Our target is a DsrE/DsrF/TusD sulfur relay family protein from Succinimonas.

Here is its sequence: MKFLVLMTMPPYGDSRLKPACDFIAAVLEKGHELSIFFLADGVWNALKTISPASDEWHPLQFFQKCSESAELFYCEAAGARRGVTPESAASFFRMSSLAELSDLSVRSDRLVVF

And here is our starting antibody Fv, with each chain numbered sequentially: VH: EVQLEQSGAELMKPGASVKISCKATGYKLTHYYMEWIKQRPGHSLEWIGEIYPGHGQIYYNEKVKGKVTFTADASSNTAYMQLSSLTSEDSAVYYCARSKNAFDYWGQGTTLTVSS VL: DIELTQSPATLSVTPGDSVSLSCRASQSILESLHWYQQKSHESPRLLIKYASNLMSGIPSRFSGSGSGTDFTLSINSVETEDFGVYFCQQNFAFPLTFGGGTKLDIK

Folding the sequences together gives this model.
């Protein structure tokens, strides 16, 4: 089954992040196809310069593992407004567009928004 | 089966321009990144940049900005790299490679020789 | 730019020997490191992605390890088809970069 997950929350300060990441982990564990598309404040999950304390959540560690079997995209427009560019994002996040989001949604079996 | 077939070897004079092609079979060009890599004799691999033909998004290595231009033609499933104002430093083997974070299929390479 | 330093530059071995090739990054790249093999007169071939994930069709004598800045490619009992040059490549930050390569040569 092919899933498309939309992530709209930042890496810190939003209670939606944990359930979203738990869902993503479950989808990957069951061997489903997965694309993750970061929108709005969600694009901040892609910043390679994030340097959390050792006892804090580290978005790049989680999403780097996701990128081994899933495609990760972030919205160009949302990124531009928030300082997320190909230069500031980790390169395993791919800059993309709402047109590609539309195409992915048509080709996916399930769309889940967080 | 995925294959990338590149155009043949080129012998060029300084100052000229050349266009190297990379034809994909076994997948849709618009669904993957296409990477371009340079290898001079006795040197390591040097990443030139990438194109996402589905949206035309391009990233050039800053070191080659103004030297190279990437294009792609979805109808022929072919990517292209043009090199301009050729010098002897451009003599190398050039590879195209398909990418989803790792370069999983590579073209056979195109040898470019620039001599006076 | 993230610099990848491979060592040794050349490694001469007899078939049956076990070897380890080193790749060191100038800053942490997590596990976003890939290994390629290039045999004489051939294009590179992806062996291992994300430090340790062996690609389908690659013999199990190949393995990879490491995280952060220090990475190792190991070949257990080298075979004659394994001779060639090995490159590491980081996919953490643009520009994408390769190491200088390690040539695995027959003694």

Every structure and every effect on binding here is a computed prediction, not a measurement.

## Mutant 1: CDR-H2 and CDR-L3

We begin with heavy G54R, heavy H55Y and light N91H, which together are predicted to stabilize the complex. Where glycine had no stable partner, heavy Arg54 forms a salt bridge with target Asp103, though it sits near the positive target Arg107. Heavy Tyr55 trades a hydrogen bond to target Ser97 for packing against target Ala99, and still touches target Glu100.

Light His91 keeps the hydrogen bonding to target Ser91, now packs against it, and also bonds to target Arg94. We can't divide the credit here, and all three swaps enter the template, our best design so far.

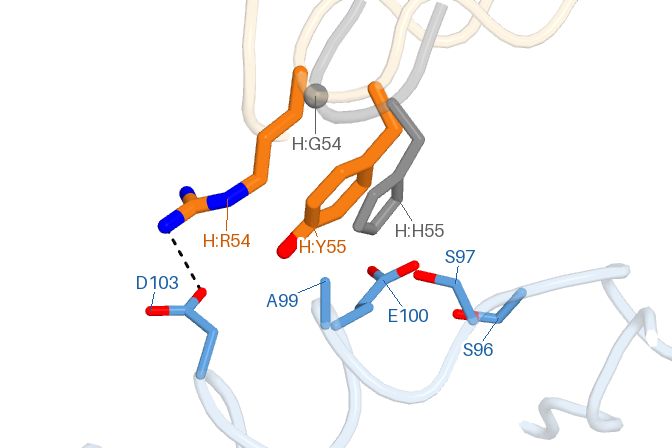
Heavy H55Y and G54R appear beside target Ser97, Ala99, Glu100 and Asp103, with old side chains gray, new ones orange and target residues blue. Each close-up shows one of several predicted models, with close polar atoms joined by dashes; only those that persist from model to model count as bonds in the text.

## Mutant 2: Light position 94

Next comes light F94M, which is predicted to be harmful. Phenylalanine rests against target Pro86 and Ser91, while methionine offers only a backbone hydrogen bond to that serine. Light His91 also stops bonding to the serine, so the ring may help position the loop. We keep the template.

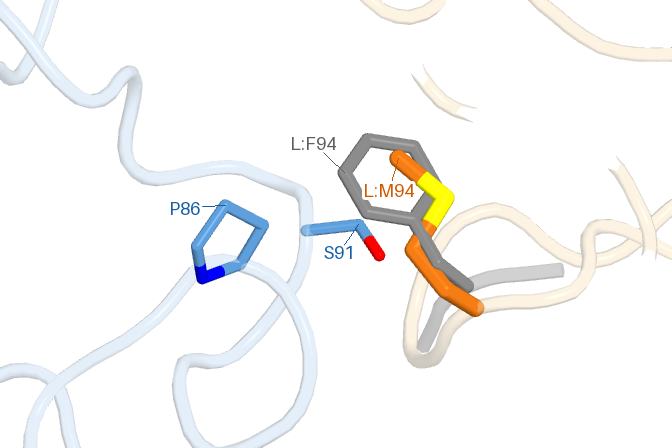
Light F94M is shown with target Pro86 and Ser91.

## Mutant 3: Light position 50

Light Y50S is predicted to be harmless, with no real gain. Serine touches target Glu68 as tyrosine does, so the ring seems dispensable. Nearby, target Gln64 gains packing from light Ser32 and loses a bond to the backbone of light Glu31. The template keeps its tyrosine.

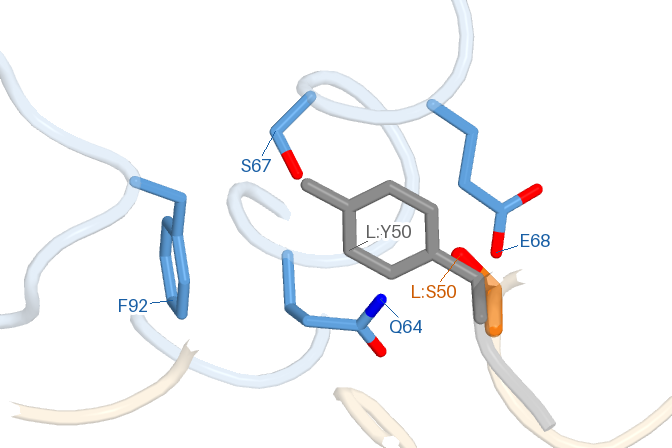
Here is light Y50S with target Gln64, Ser67, Glu68 and Phe92.

## Mutant 4: Heavy 54, light 92 and 94

Combine heavy R54K, light F92L and light F94W, and the antibody is far less likely to bind, by the model. In the template, heavy Arg54 pairs with target Asp103, light Phe92 nestles against target Lys48, Leu60 and Phe92, and light Phe94 meets target Pro86 and Ser91. The mutant can't be placed reliably, so we can't read its contacts or blame any one swap. None is kept.

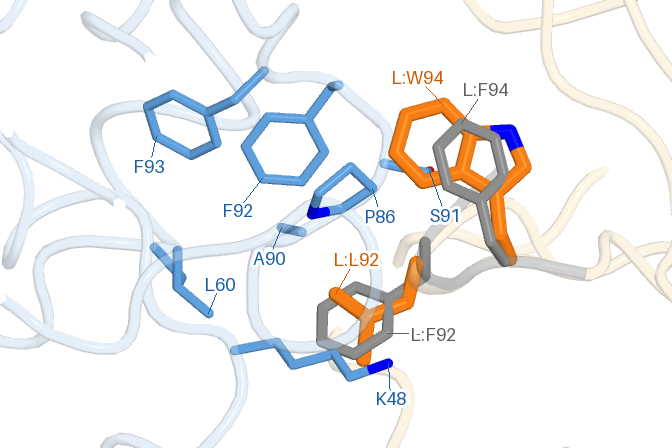
Light F92L and F94W are drawn with target Lys48, Leu60, Pro86, Ser91 and Phe92.

## Mutant 5: Light position 96

Light L96N is predicted to destabilize the complex. Both side chains only graze target Ser91, so their own contacts explain little. However, light His91 loses its side-chain bond to that serine. Perhaps leucine supports the loop's shape, and it stays.

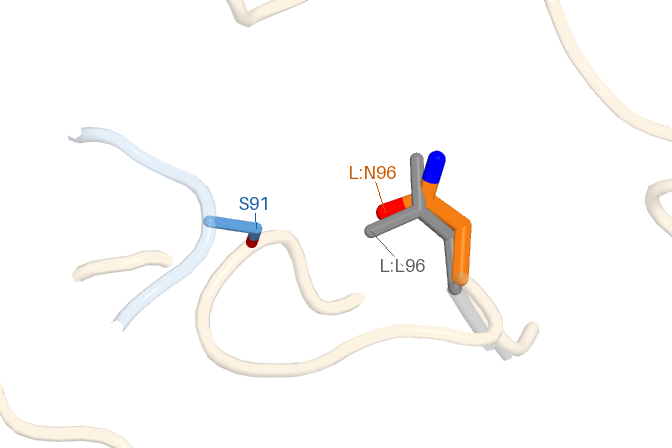
Light L96N appears next to target Ser91.

## Mutant 6: Heavy position 54

What about heavy R54G, restoring the original glycine? It is predicted to be harmless, although the salt bridge to target Asp103 disappears. Repulsion from target Arg107 may offset that bridge. This suggests our first gain owes more to heavy H55Y, light N91H or both. The template retains arginine.

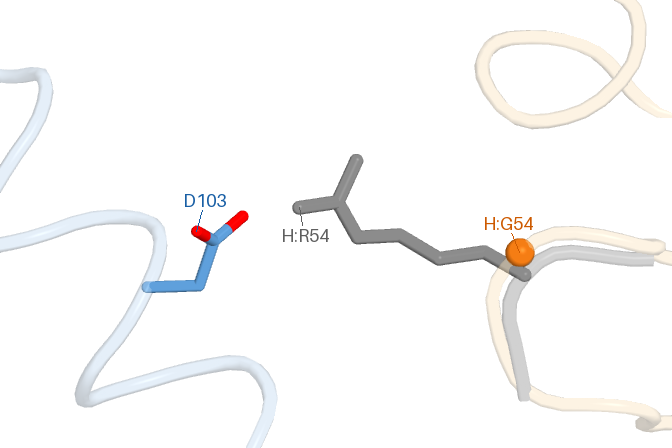
Heavy R54G is shown with target Asp103.

## Mutant 7: Light position 93

Now take light A93H, which is predicted to be very harmful. Alanine touches target Lys48 and bonds through its backbone to target Ser91. Histidine adds a hydrogen bond to the lysine, and some packing appears elsewhere, but the backbone bond goes, as does the side-chain bond from light His91 to the serine. A small residue probably lets this loop sit close, and we keep alanine.

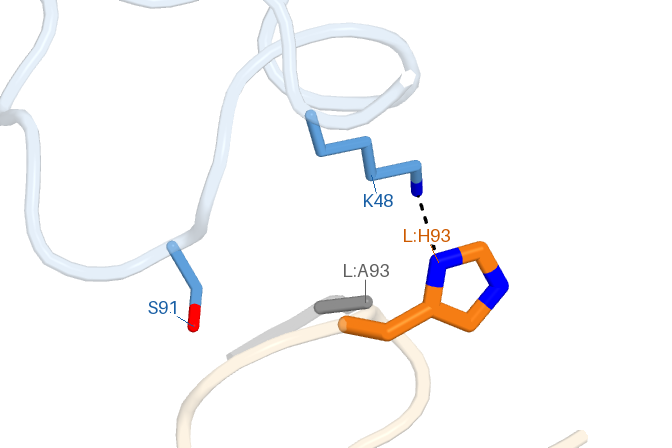
Here is light A93H with target Lys48 and Ser91.

## Mutant 8: Light position 92

With light F92Q, binding becomes much less likely, by the model. No trustworthy placement emerges, so we reason from the template, which stays unchanged. Its phenylalanine lies against target Lys48, Leu60 and Phe92 while its backbone bonds to target Ser91. Polar glutamine is presumably a poor match for that largely greasy patch.

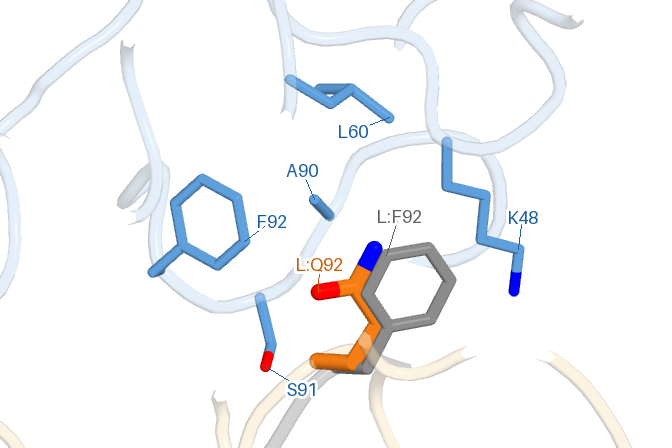
Light F92Q is drawn among target Lys48, Leu60, Ala90, Ser91 and Phe92.

## Mutant 9: CDR-H3 and CDR-L3

Heavy K100N, light F94L and light L96K are jointly predicted to be harmful. Heavy Asn100 gives up lysine's salt bridge to target Glu71. Light Leu94 still contacts target Pro86 and Ser91, while light Lys96 finds no lasting partner. Light His91 gains packing against target Phe92 but loses its side-chain bond to target Ser91. We can't separate these effects, and all three swaps are dropped.

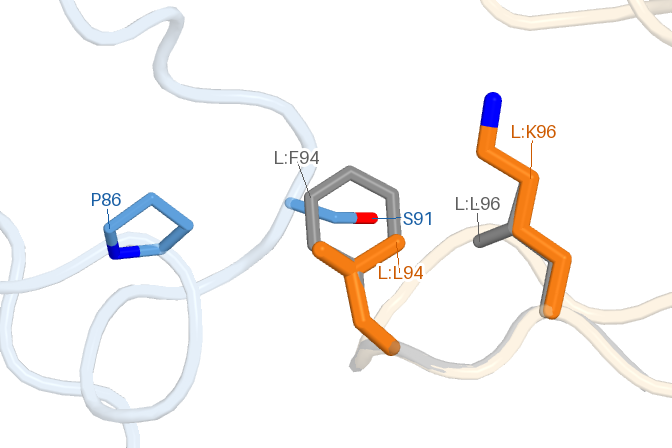
Light F94L and L96K appear with target Pro86 and Ser91.

## Mutant 10: Heavy position 101

Lengthening a side chain with heavy N101Q is predicted to destabilize the complex. Asparagine only brushes target Ser67 and Glu68, whereas glutamine hydrogen-bonds to the backbone of target Ser67. Yet the light His91 side chain again loses its bond to target Ser91, which may outweigh the gain. Asparagine stays.

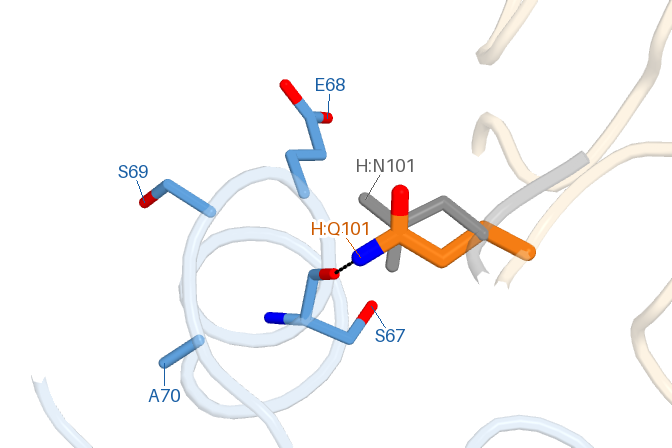
Heavy N101Q is shown beside target Ser67, Glu68, Ser69 and Ala70.

## Mutant 11: Heavy position 28

Heavy K28S leaves the antibody about as likely to bind, by the model. Neither residue makes lasting contact with the target, which probably explains the indifference. The template is unchanged.

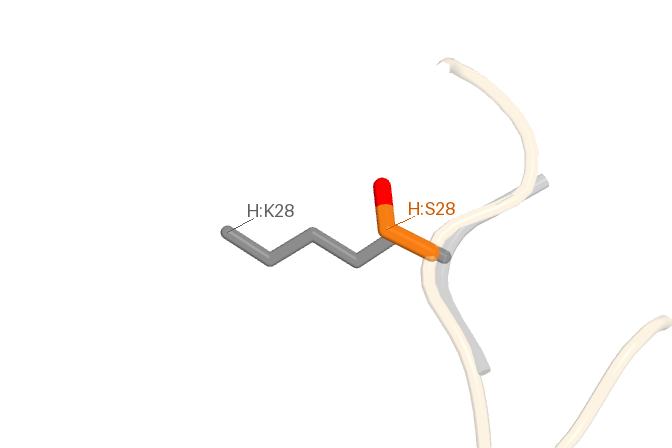
Heavy K28S appears with no target residue close enough to draw.

## Mutant 12: Light position 53

We turn to light N53K, which is predicted to be helpful. Asparagine's hydrogen bond to target Glu68 becomes a salt bridge. A positive charge plausibly suits this spot, especially as the negative light Glu31 lies near the same glutamate. Lysine joins the template.

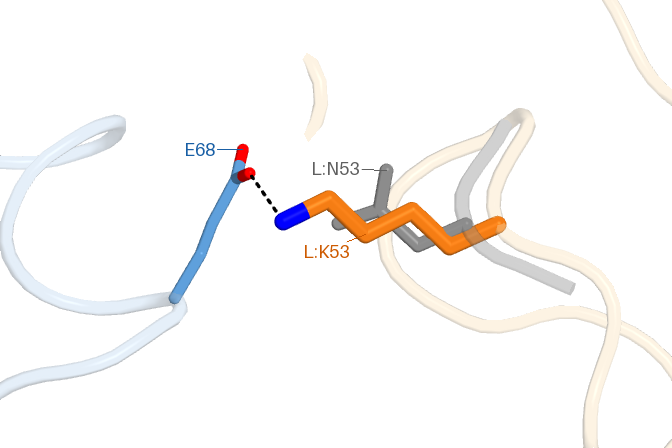
Here is light N53K with target Glu68.

## Mutant 13: CDR-H1 and CDR-L1

Together, heavy Y33F, light L30I and light S32T are predicted to destabilize the complex severely. Heavy Phe33 still leans on target Arg94. Light Ile30 keeps target Leu60 and Gln61 but loses target Gln64, while light Thr32 presses against target Gln64 and Phe92, which serine only skims.

The light Glu31 backbone also lets go of target Gln64, and light His91 loses its packing and side-chain bond with target Ser91. Branching near the backbone may shift the light loops, but no swap is tested alone. We keep none.

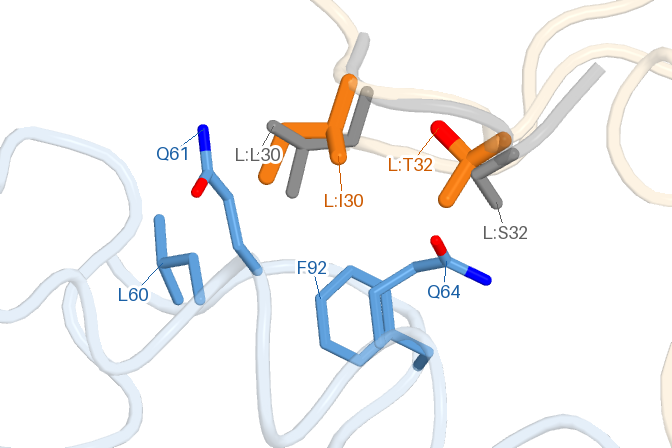
Light L30I and S32T are drawn with target Leu60, Gln61, Gln64 and Phe92.

## Mutant 14: Heavy position 57

With heavy Q57R, the antibody is more likely to bind, by the model. Glutamine bonds to the backbone of target Met95. Arginine instead forms salt bridges with target Glu76 and Glu100 and lies along target Met95, Ser96 and Glu100. Its reach and charge appear to suit this acidic patch, and it enters the template.

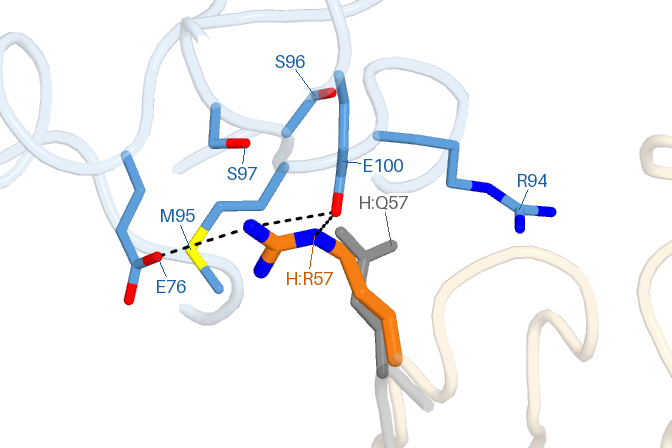
Heavy Q57R appears with target Glu76, Met95, Ser96 and Glu100.

## Mutant 15: Heavy position 54 again

On this template, heavy R54G is again predicted to be harmless. Glycine loses the bridge to target Asp103, along with both packing and repulsion at target Arg107. Heavy Tyr33 and Asn101 also stop bonding to target Arg94, and heavy Arg57 loses its packing against target Glu100. The contacts don't fully explain why this costs so little. Arginine stays.

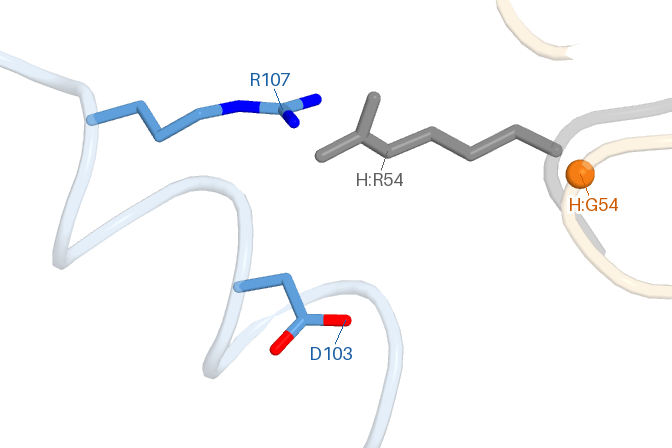
Heavy R54G is shown with target Asp103 and Arg107.

## What the predictions favor

Our best design carries heavy G54R, H55Y and Q57R with light N53K and N91H. By the model, it is far more likely to bind than the starting antibody.

Here is its sequence: VH: EVQLEQSGAELMKPGASVKISCKATGYKLTHYYMEWIKQRPGHSLEWIGEIYPRYGRIYYNEKVKGKVTFTADASSNTAYMQLSSLTSEDSAVYYCARSKNAFDYWGQGTTLTVSS VL: DIELTQSPATLSVTPGDSVSLSCRASQSILESLHWYQQKSHESPRLLIKYASKLMSGIPSRFSGSGSGTDFTLSINSVETEDFGVYFCQQHFAFPLTFGGGTKLDIK

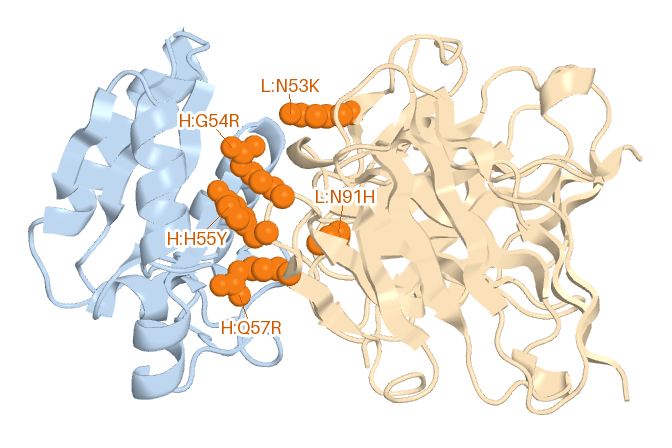
The whole final complex shows the target in pale blue, the binder in pale orange and the changed side chains as orange spheres.

So what does this target want? The predictions favor a CDR-L3 seated closely on target Ser91, with phenylalanine at light 92 and 94, a small alanine at light 93 and a nonpolar leucine at light 96. The side-chain bond from light His91 to that serine seems important, since its loss repeatedly accompanies predicted harm.

They also favor long, positive side chains facing the target's glutamates: light Lys53 at target Glu68, and heavy Arg57 at target Glu76 and Glu100. Charge seems optional at heavy 54, where the target presents both signs, and heavy 28 and light 50 tolerate serine.

They disfavor a polar residue at light 92, bulk at light 93, and new contacts that come at the cost of the hydrogen bonds around target Ser91.